# Reading a nanobody interface on a DUF427 protein

The surface covered here belongs to a DUF427 domain-containing protein. It is made of strands and loops, with aromatic side chains set among polar and charged ones. The binder is a nanobody (VHH) that approaches with its three variable loops, CDR1, CDR2 and CDR3. All structures and outcomes come from calculation, with nothing measured experimentally.

Target sequence: MAKAMWNGQTVAESESFETVEGNIYFPEESVKREFLRPSSTSSSCPWKGQARYFTLLVDGQENPDAAWYYPDPKPAARSVKHHIAFWRGVEVSK

Starting nanobody: QVQLVESGGGSAQPGGSLRLSCAVSGSINNNVAIGWFRQAPGKQRELVARIIKPNSAENYADSVKGRFTISRDNGWNTVYLQSNSLKPEDSAVYYCNVEQYKTGTIDYYDYWGQGTQVTVSS

Residues are numbered sequentially along each chain, without an antibody numbering scheme. Every replacement is in the binder, and each variant is compared with the incumbent, the best design so far.

## The CDR2 turn and CDR3

What does P54S+K102P do to the starting design? Predicted affinity falls steeply. In CDR2, P54 lies against the target's W68 and W87 and hydrogen-bonds through its backbone to N23, while K102 in CDR3 only grazes the target's G89. The variant cannot be placed reliably. Removing one proline and adding another could reshape both loops, so either may be responsible.

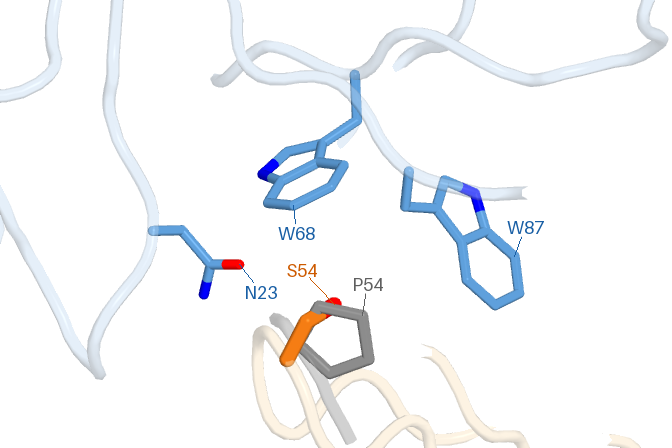
P54S, laid onto the earlier design's pose, with target N23, W68 and W87; close-ups show the old side chain in gray, the new in orange and target residues in blue. The close-ups each come from a single predicted structure, whose polar contacts are dashed; the text goes by what most predictions agree on, which may be fewer bonds.

How does P54H+G104K fare? The predicted effect is strongly negative, and the model finds no dependable binding position. Histidine substitutes a larger, polar ring for the proline beside the two target tryptophans. Lysine replaces a CDR3 glycine whose backbone bonds to that of the target's G89. Their effects cannot be separated here.

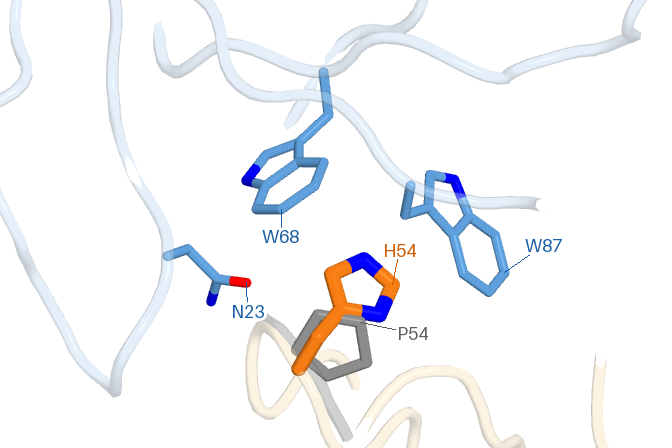
P54H with target N23, W68 and W87.

What about T105N+I106T, in CDR3? The pair is expected to hurt. Position 105 skims the target's W6, R88 and G89 before and after. T106 still meets the target's W6 and N63, as isoleucine did, and binder A33 gains contact with W87. The smaller, more polar threonine may cover W6 less well, though the contacts show no clear loss.

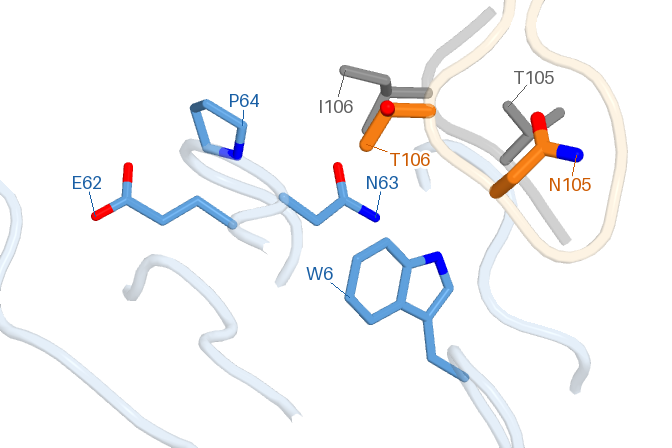
I106T and T105N with target W6, E62, N63 and P64.

What follows from P54S+Y101W? By the model, this variant is far less likely to bind. In the incumbent, Y101 of CDR3 rests on the target's W87 and R88 and hydrogen-bonds to R88. The new contacts cannot be read because the placement is uncertain. Suspicion falls on losing P54, a change shared with the first two variants.

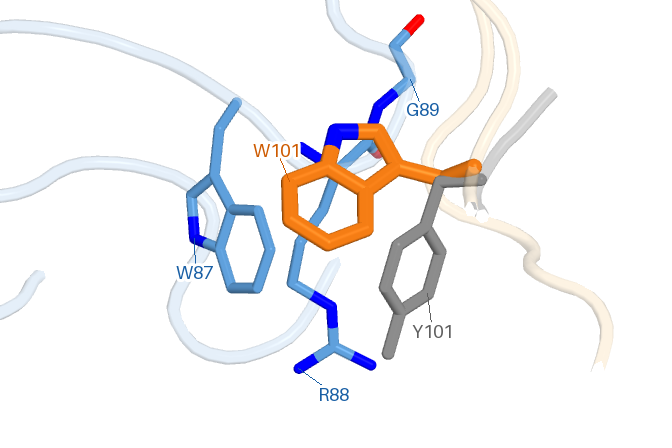
Y101W, laid onto the earlier design's pose, with target W87, R88 and G89.

What happens with two new tyrosines, A57Y+I106Y? Predicted affinity drops sharply, and no reliable complex emerges. A57 in CDR2 sits at the edge of the target's S43, S44 and Y53, while I106 lies against W6 and N63. A large ring might crowd either site.

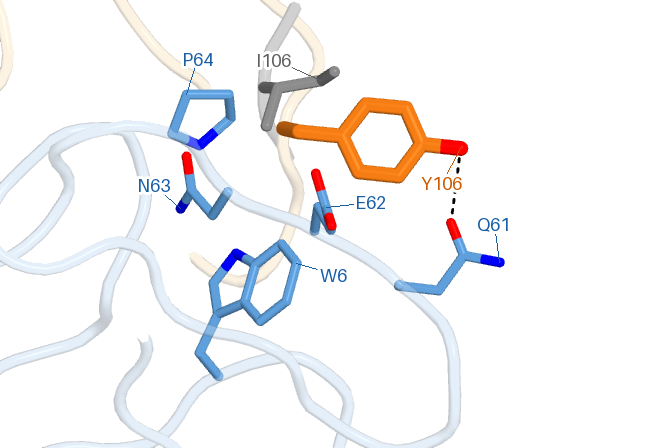
I106Y with target W6, Q61, E62, N63 and P64.

## Around the target's E21, W87 and R88

How does the single CDR2 replacement S56F turn out? It is predicted to be harmful. Serine hydrogen-bonds to the target's E21, whereas phenylalanine only leans against it, a poor match for a carboxylate. Elsewhere, binder N30 loses its bond to N23 and binder E58 its contact with P46, while binder N31 and T105 gain bonds to G89 and W6. Such scattered changes suggest that the bulky ring shifts the whole fit.

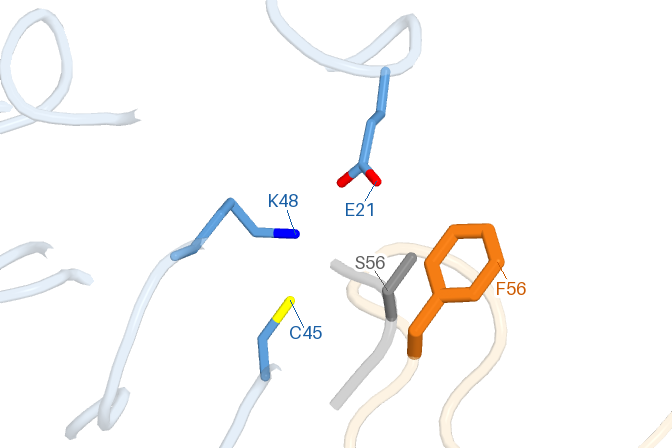
S56F with target E21, C45 and K48.

What is the effect of N31Q+E58Q? Predicted affinity barely moves, and the starting design remains the incumbent. In CDR1, Q31 preserves the hydrogen bond to the backbone of the target's R88 and also reaches W87. In CDR2, Q58 keeps the contact with the target's P46 and the backbone pairing with S44, which needs no particular side chain.

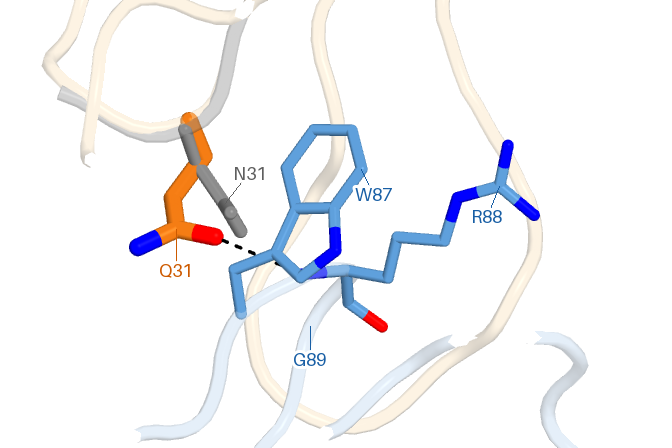
N31Q with target W87, R88 and G89.

And I52W+N55W, both in CDR2? These are expected to hurt badly. I52 rests on the target's W87. N55 lies against the target's W68, bonds to Y53, and uses its backbone to bond to K48 and Y70. Two tryptophans may be too much for this closely fitted region, and the model cannot settle on a placement.

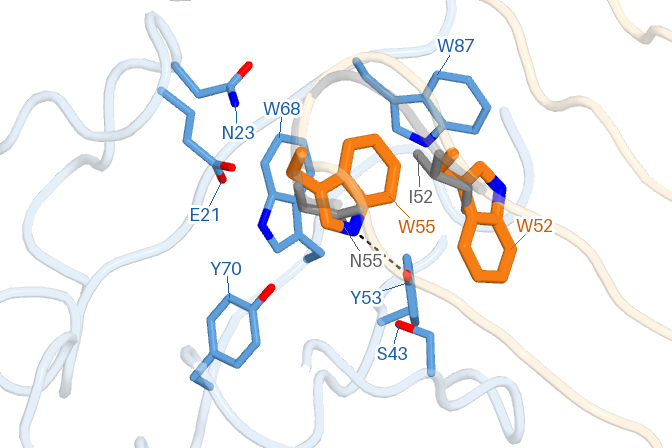
N55W and I52W with target E21, N23, S43, Y53, W68, Y70 and W87.

What does K102F+G104P do in CDR3? Its predicted effect is severely negative, leaving no trustworthy pose. Both original residues are next to the target's G89, K102 loosely and G104 through a backbone bond. Proline may force an unsuitable bend where glycine was flexible, but the new hydrophobic ring at 102 could also contribute.

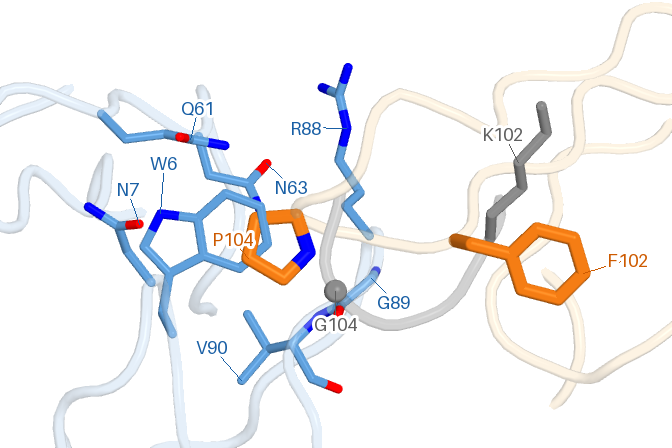
G104P and K102F, laid onto the earlier design's pose, with target W6, N7, Q61, N63, R88, G89 and V90.

What does Y101W do alone? It is predicted to be harmless, with no gain that would justify keeping it. Tryptophan covers the target's W87 and R88 as tyrosine did but gives up the hydrogen bond to R88, which thus appears dispensable. This points to P54S as the main problem in P54S+Y101W.

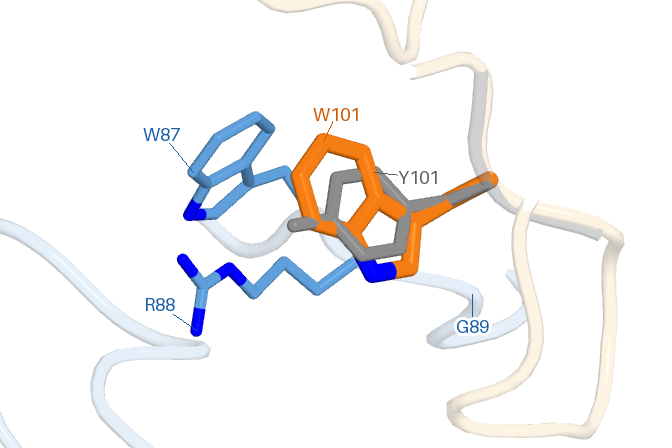
Y101W with target W87, R88 and G89.

## The target's Y53 and Y70, and the nearby R88

How does N55H+T105N compare? Predicted affinity rises, and this variant becomes the incumbent. H55 retains the contacts with the target's K48, Y53 and W68, and now both lies against Y70 and bonds to it through the side chain. N105 remains peripheral, as threonine was. Binder I52 gains contact with Y53 and binder A33 with W87, while binder R50 comes near the like-charged R88. The bonds from binder N30 to N23 and binder S56 to E21 disappear, so neither seems essential.

A small ring that can hydrogen-bond suits an aromatic, hydroxyl-bearing patch, making H55 the plausible source of the gain. Neither replacement is tested alone, however, and both are carried forward.

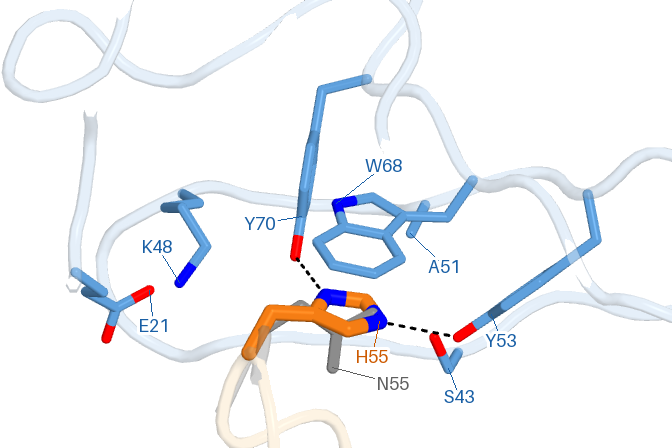
N55H with target E21, S43, K48, A51, Y53, W68 and Y70.

What does I52Q+E58I do to this incumbent? The model makes it less likely to bind. Q52 still touches the target's Y53 and W87 and even adds a hydrogen bond to Y53, while I58 keeps the backbone pairing with S44. The contacts do not explain the decline. Possibly an amide suits the two rings less well than isoleucine, or position 58 prefers a polar side chain.

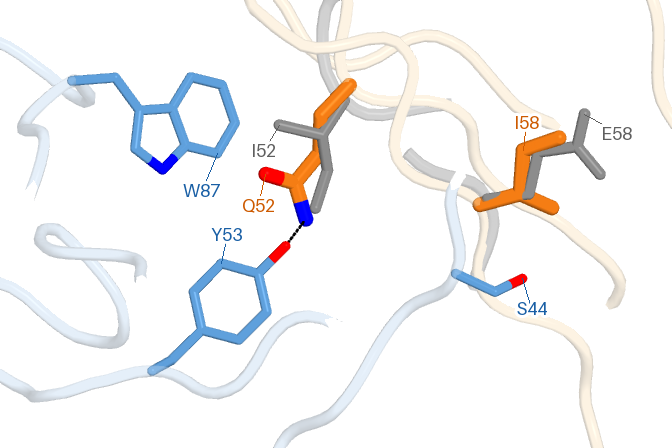
I52Q and E58I with target S44, Y53 and W87.

Does A33E, in CDR1, make a difference? Predicted affinity is essentially level, so alanine stays. Glutamate maintains contact with the target's W87 and forms a salt bridge with R88. The cost of stripping water from the charges may cancel their attraction.

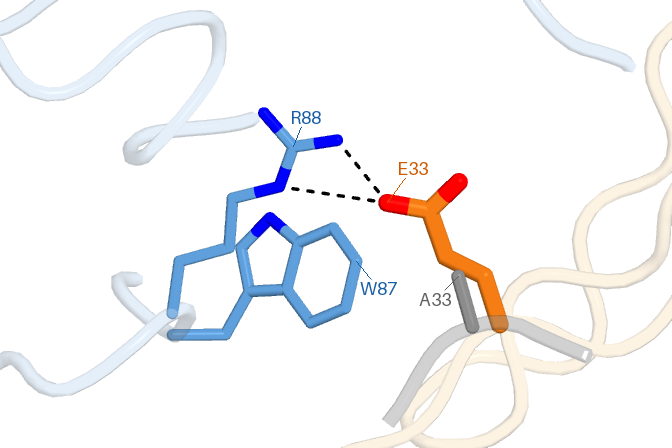
A33E with target W87 and R88.

## CDR3 beside the target's G89, and the CDR2 turn

What comes of G104R? It is expected to help, and it joins N55H+T105N in a new incumbent. Glycine's backbone bond to the target's G89 is lost, and arginine only brushes G89 and E91. These contacts do not account for the gain, although a positive charge near E91 may be favorable even without a salt bridge. Since a long basic residue fits here, P54H looks the likelier culprit in P54H+G104K.

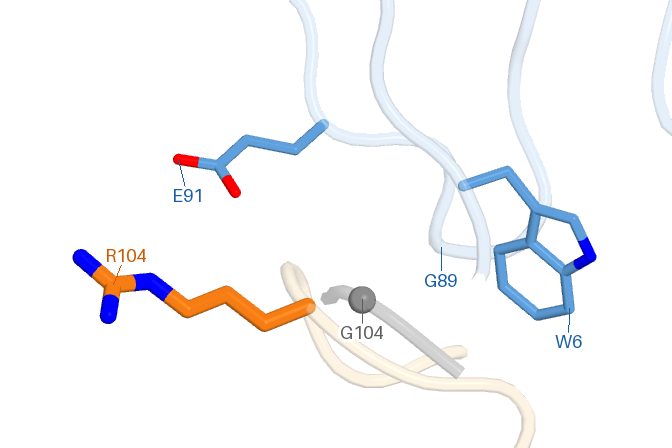
G104R with target W6, G89 and E91.

How does H55W perform? Predicted affinity plunges. Histidine fits among the target's K48, Y53, W68 and Y70, whereas the tryptophan variant has no credible placement. The double ring is probably too large and cannot reproduce histidine's hydrogen bonds. Tryptophan at 55 could by itself explain the result of I52W+N55W.

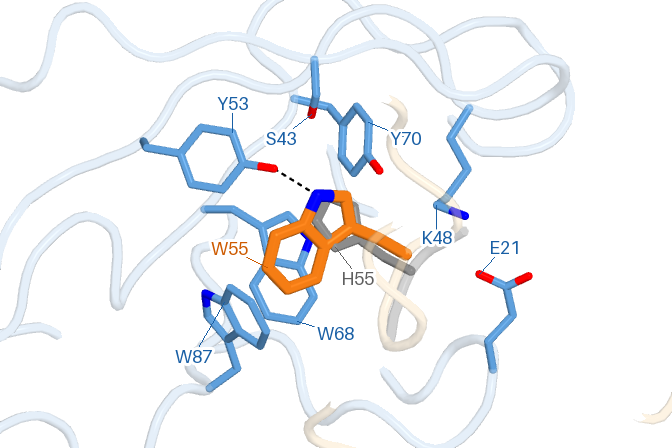
H55W with target E21, S43, K48, Y53, W68, Y70 and W87.

What about R104L? It is predicted to be very harmful, and the complex can no longer be modelled with confidence. Arginine's light contact with the target's G89 and E91 gives little warning of this. Leucine removes the charge and puts a branched hydrophobic group near an acidic residue, which may suit the site less than either arginine or glycine.

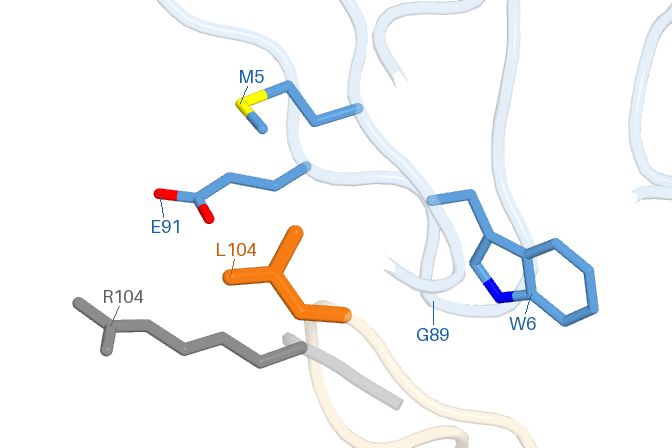
R104L with target M5, W6, G89 and E91.

## The target's R88 and its aromatic patch

How does Y101H fare? The predicted effect is neutral, and tyrosine is retained. Histidine still lies against the target's R88 but loses tyrosine's hydrogen bond to it. As with Y101W, a flat ring alongside the arginine seems sufficient.

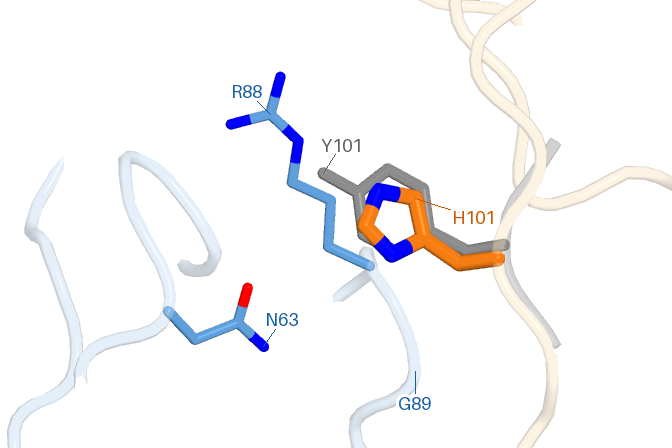
Y101H with target N63, R88 and G89.

What happens with R50G+Y101L? The variant is much less likely to bind, by the model, and its placement is unresolved. Removing R50 from CDR2 should relieve repulsion with the target's R88, but glycine may loosen the base of that loop. Leucine also takes away the ring that covers R88. Either change could be the cause.

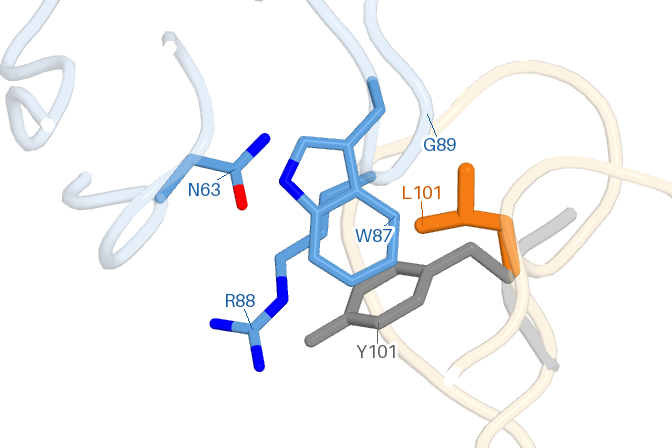
Y101L, laid onto the earlier design's pose, with target N63, W87, R88 and G89.

What is the result of H55E+S56N in CDR2? Predicted affinity falls a long way. E55 keeps histidine's partners on the target, K48, Y53, W68 and Y70, and adds a hydrogen bond to S43. N56, like serine, makes only glancing contacts around the target's E21. Binder A57 gains contact with C45, but binder P54 loses W68. Burying a negative charge among aromatic rings near E21 may cost more than the extra bond returns, though S56N cannot be cleared.

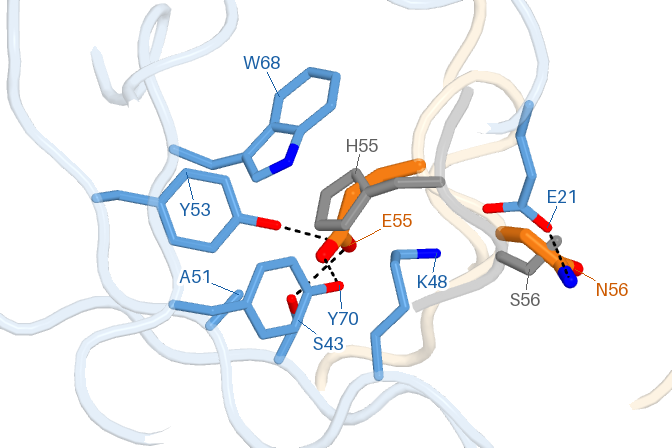
H55E and S56N with target E21, S43, K48, A51, Y53, W68 and Y70.

## What this target wants from a binder

The best design is the starting nanobody with N55H+G104R+T105N. Its predicted affinity is far higher than at the start, and the modelled interface is of moderate confidence.

Final sequence: QVQLVESGGGSAQPGGSLRLSCAVSGSINNNVAIGWFRQAPGKQRELVARIIKPHSAENYADSVKGRFTISRDNGWNTVYLQSNSLKPEDSAVYYCNVEQYKTRNIDYYDYWGQGTQVTVSS

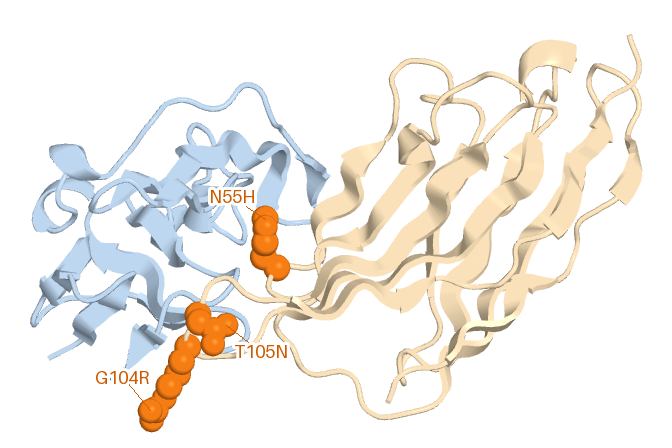
The whole final complex, with the target in pale blue, the binder in pale orange and side chains that differ from the start as orange spheres.

The predictions favor a compact CDR2 against the target's Y53, W68, Y70 and W87. That means hydrophobic isoleucine at binder position 52, proline at 54, and a small hydrogen-bonding residue at 55, with histidine in the best design. The evidence for I52 and P54 comes from paired replacements. Beside them, the backbone of binder E58 pairs with the target's S44, and binder N59 bonds to the backbone of S42.

Around the target's R88, the model favors a ring at binder position 101, with tyrosine, tryptophan and histidine all tolerated. Binder N31 bonds to the backbone of R88, and binder E99 forms a salt bridge with its side chain. Arginine is preferred at binder position 104, near the target's E91, and isoleucine at 106 is the safest choice seen against W6.

The predictions argue against tryptophan at 55, phenylalanine at 56 and leucine at 104. Less certainly, they disfavor an acid at 55, replacing P54, and new prolines in CDR3. An added hydrogen bond or salt bridge is not enough to raise predicted affinity here, where the size and polarity of each side chain seem to matter more.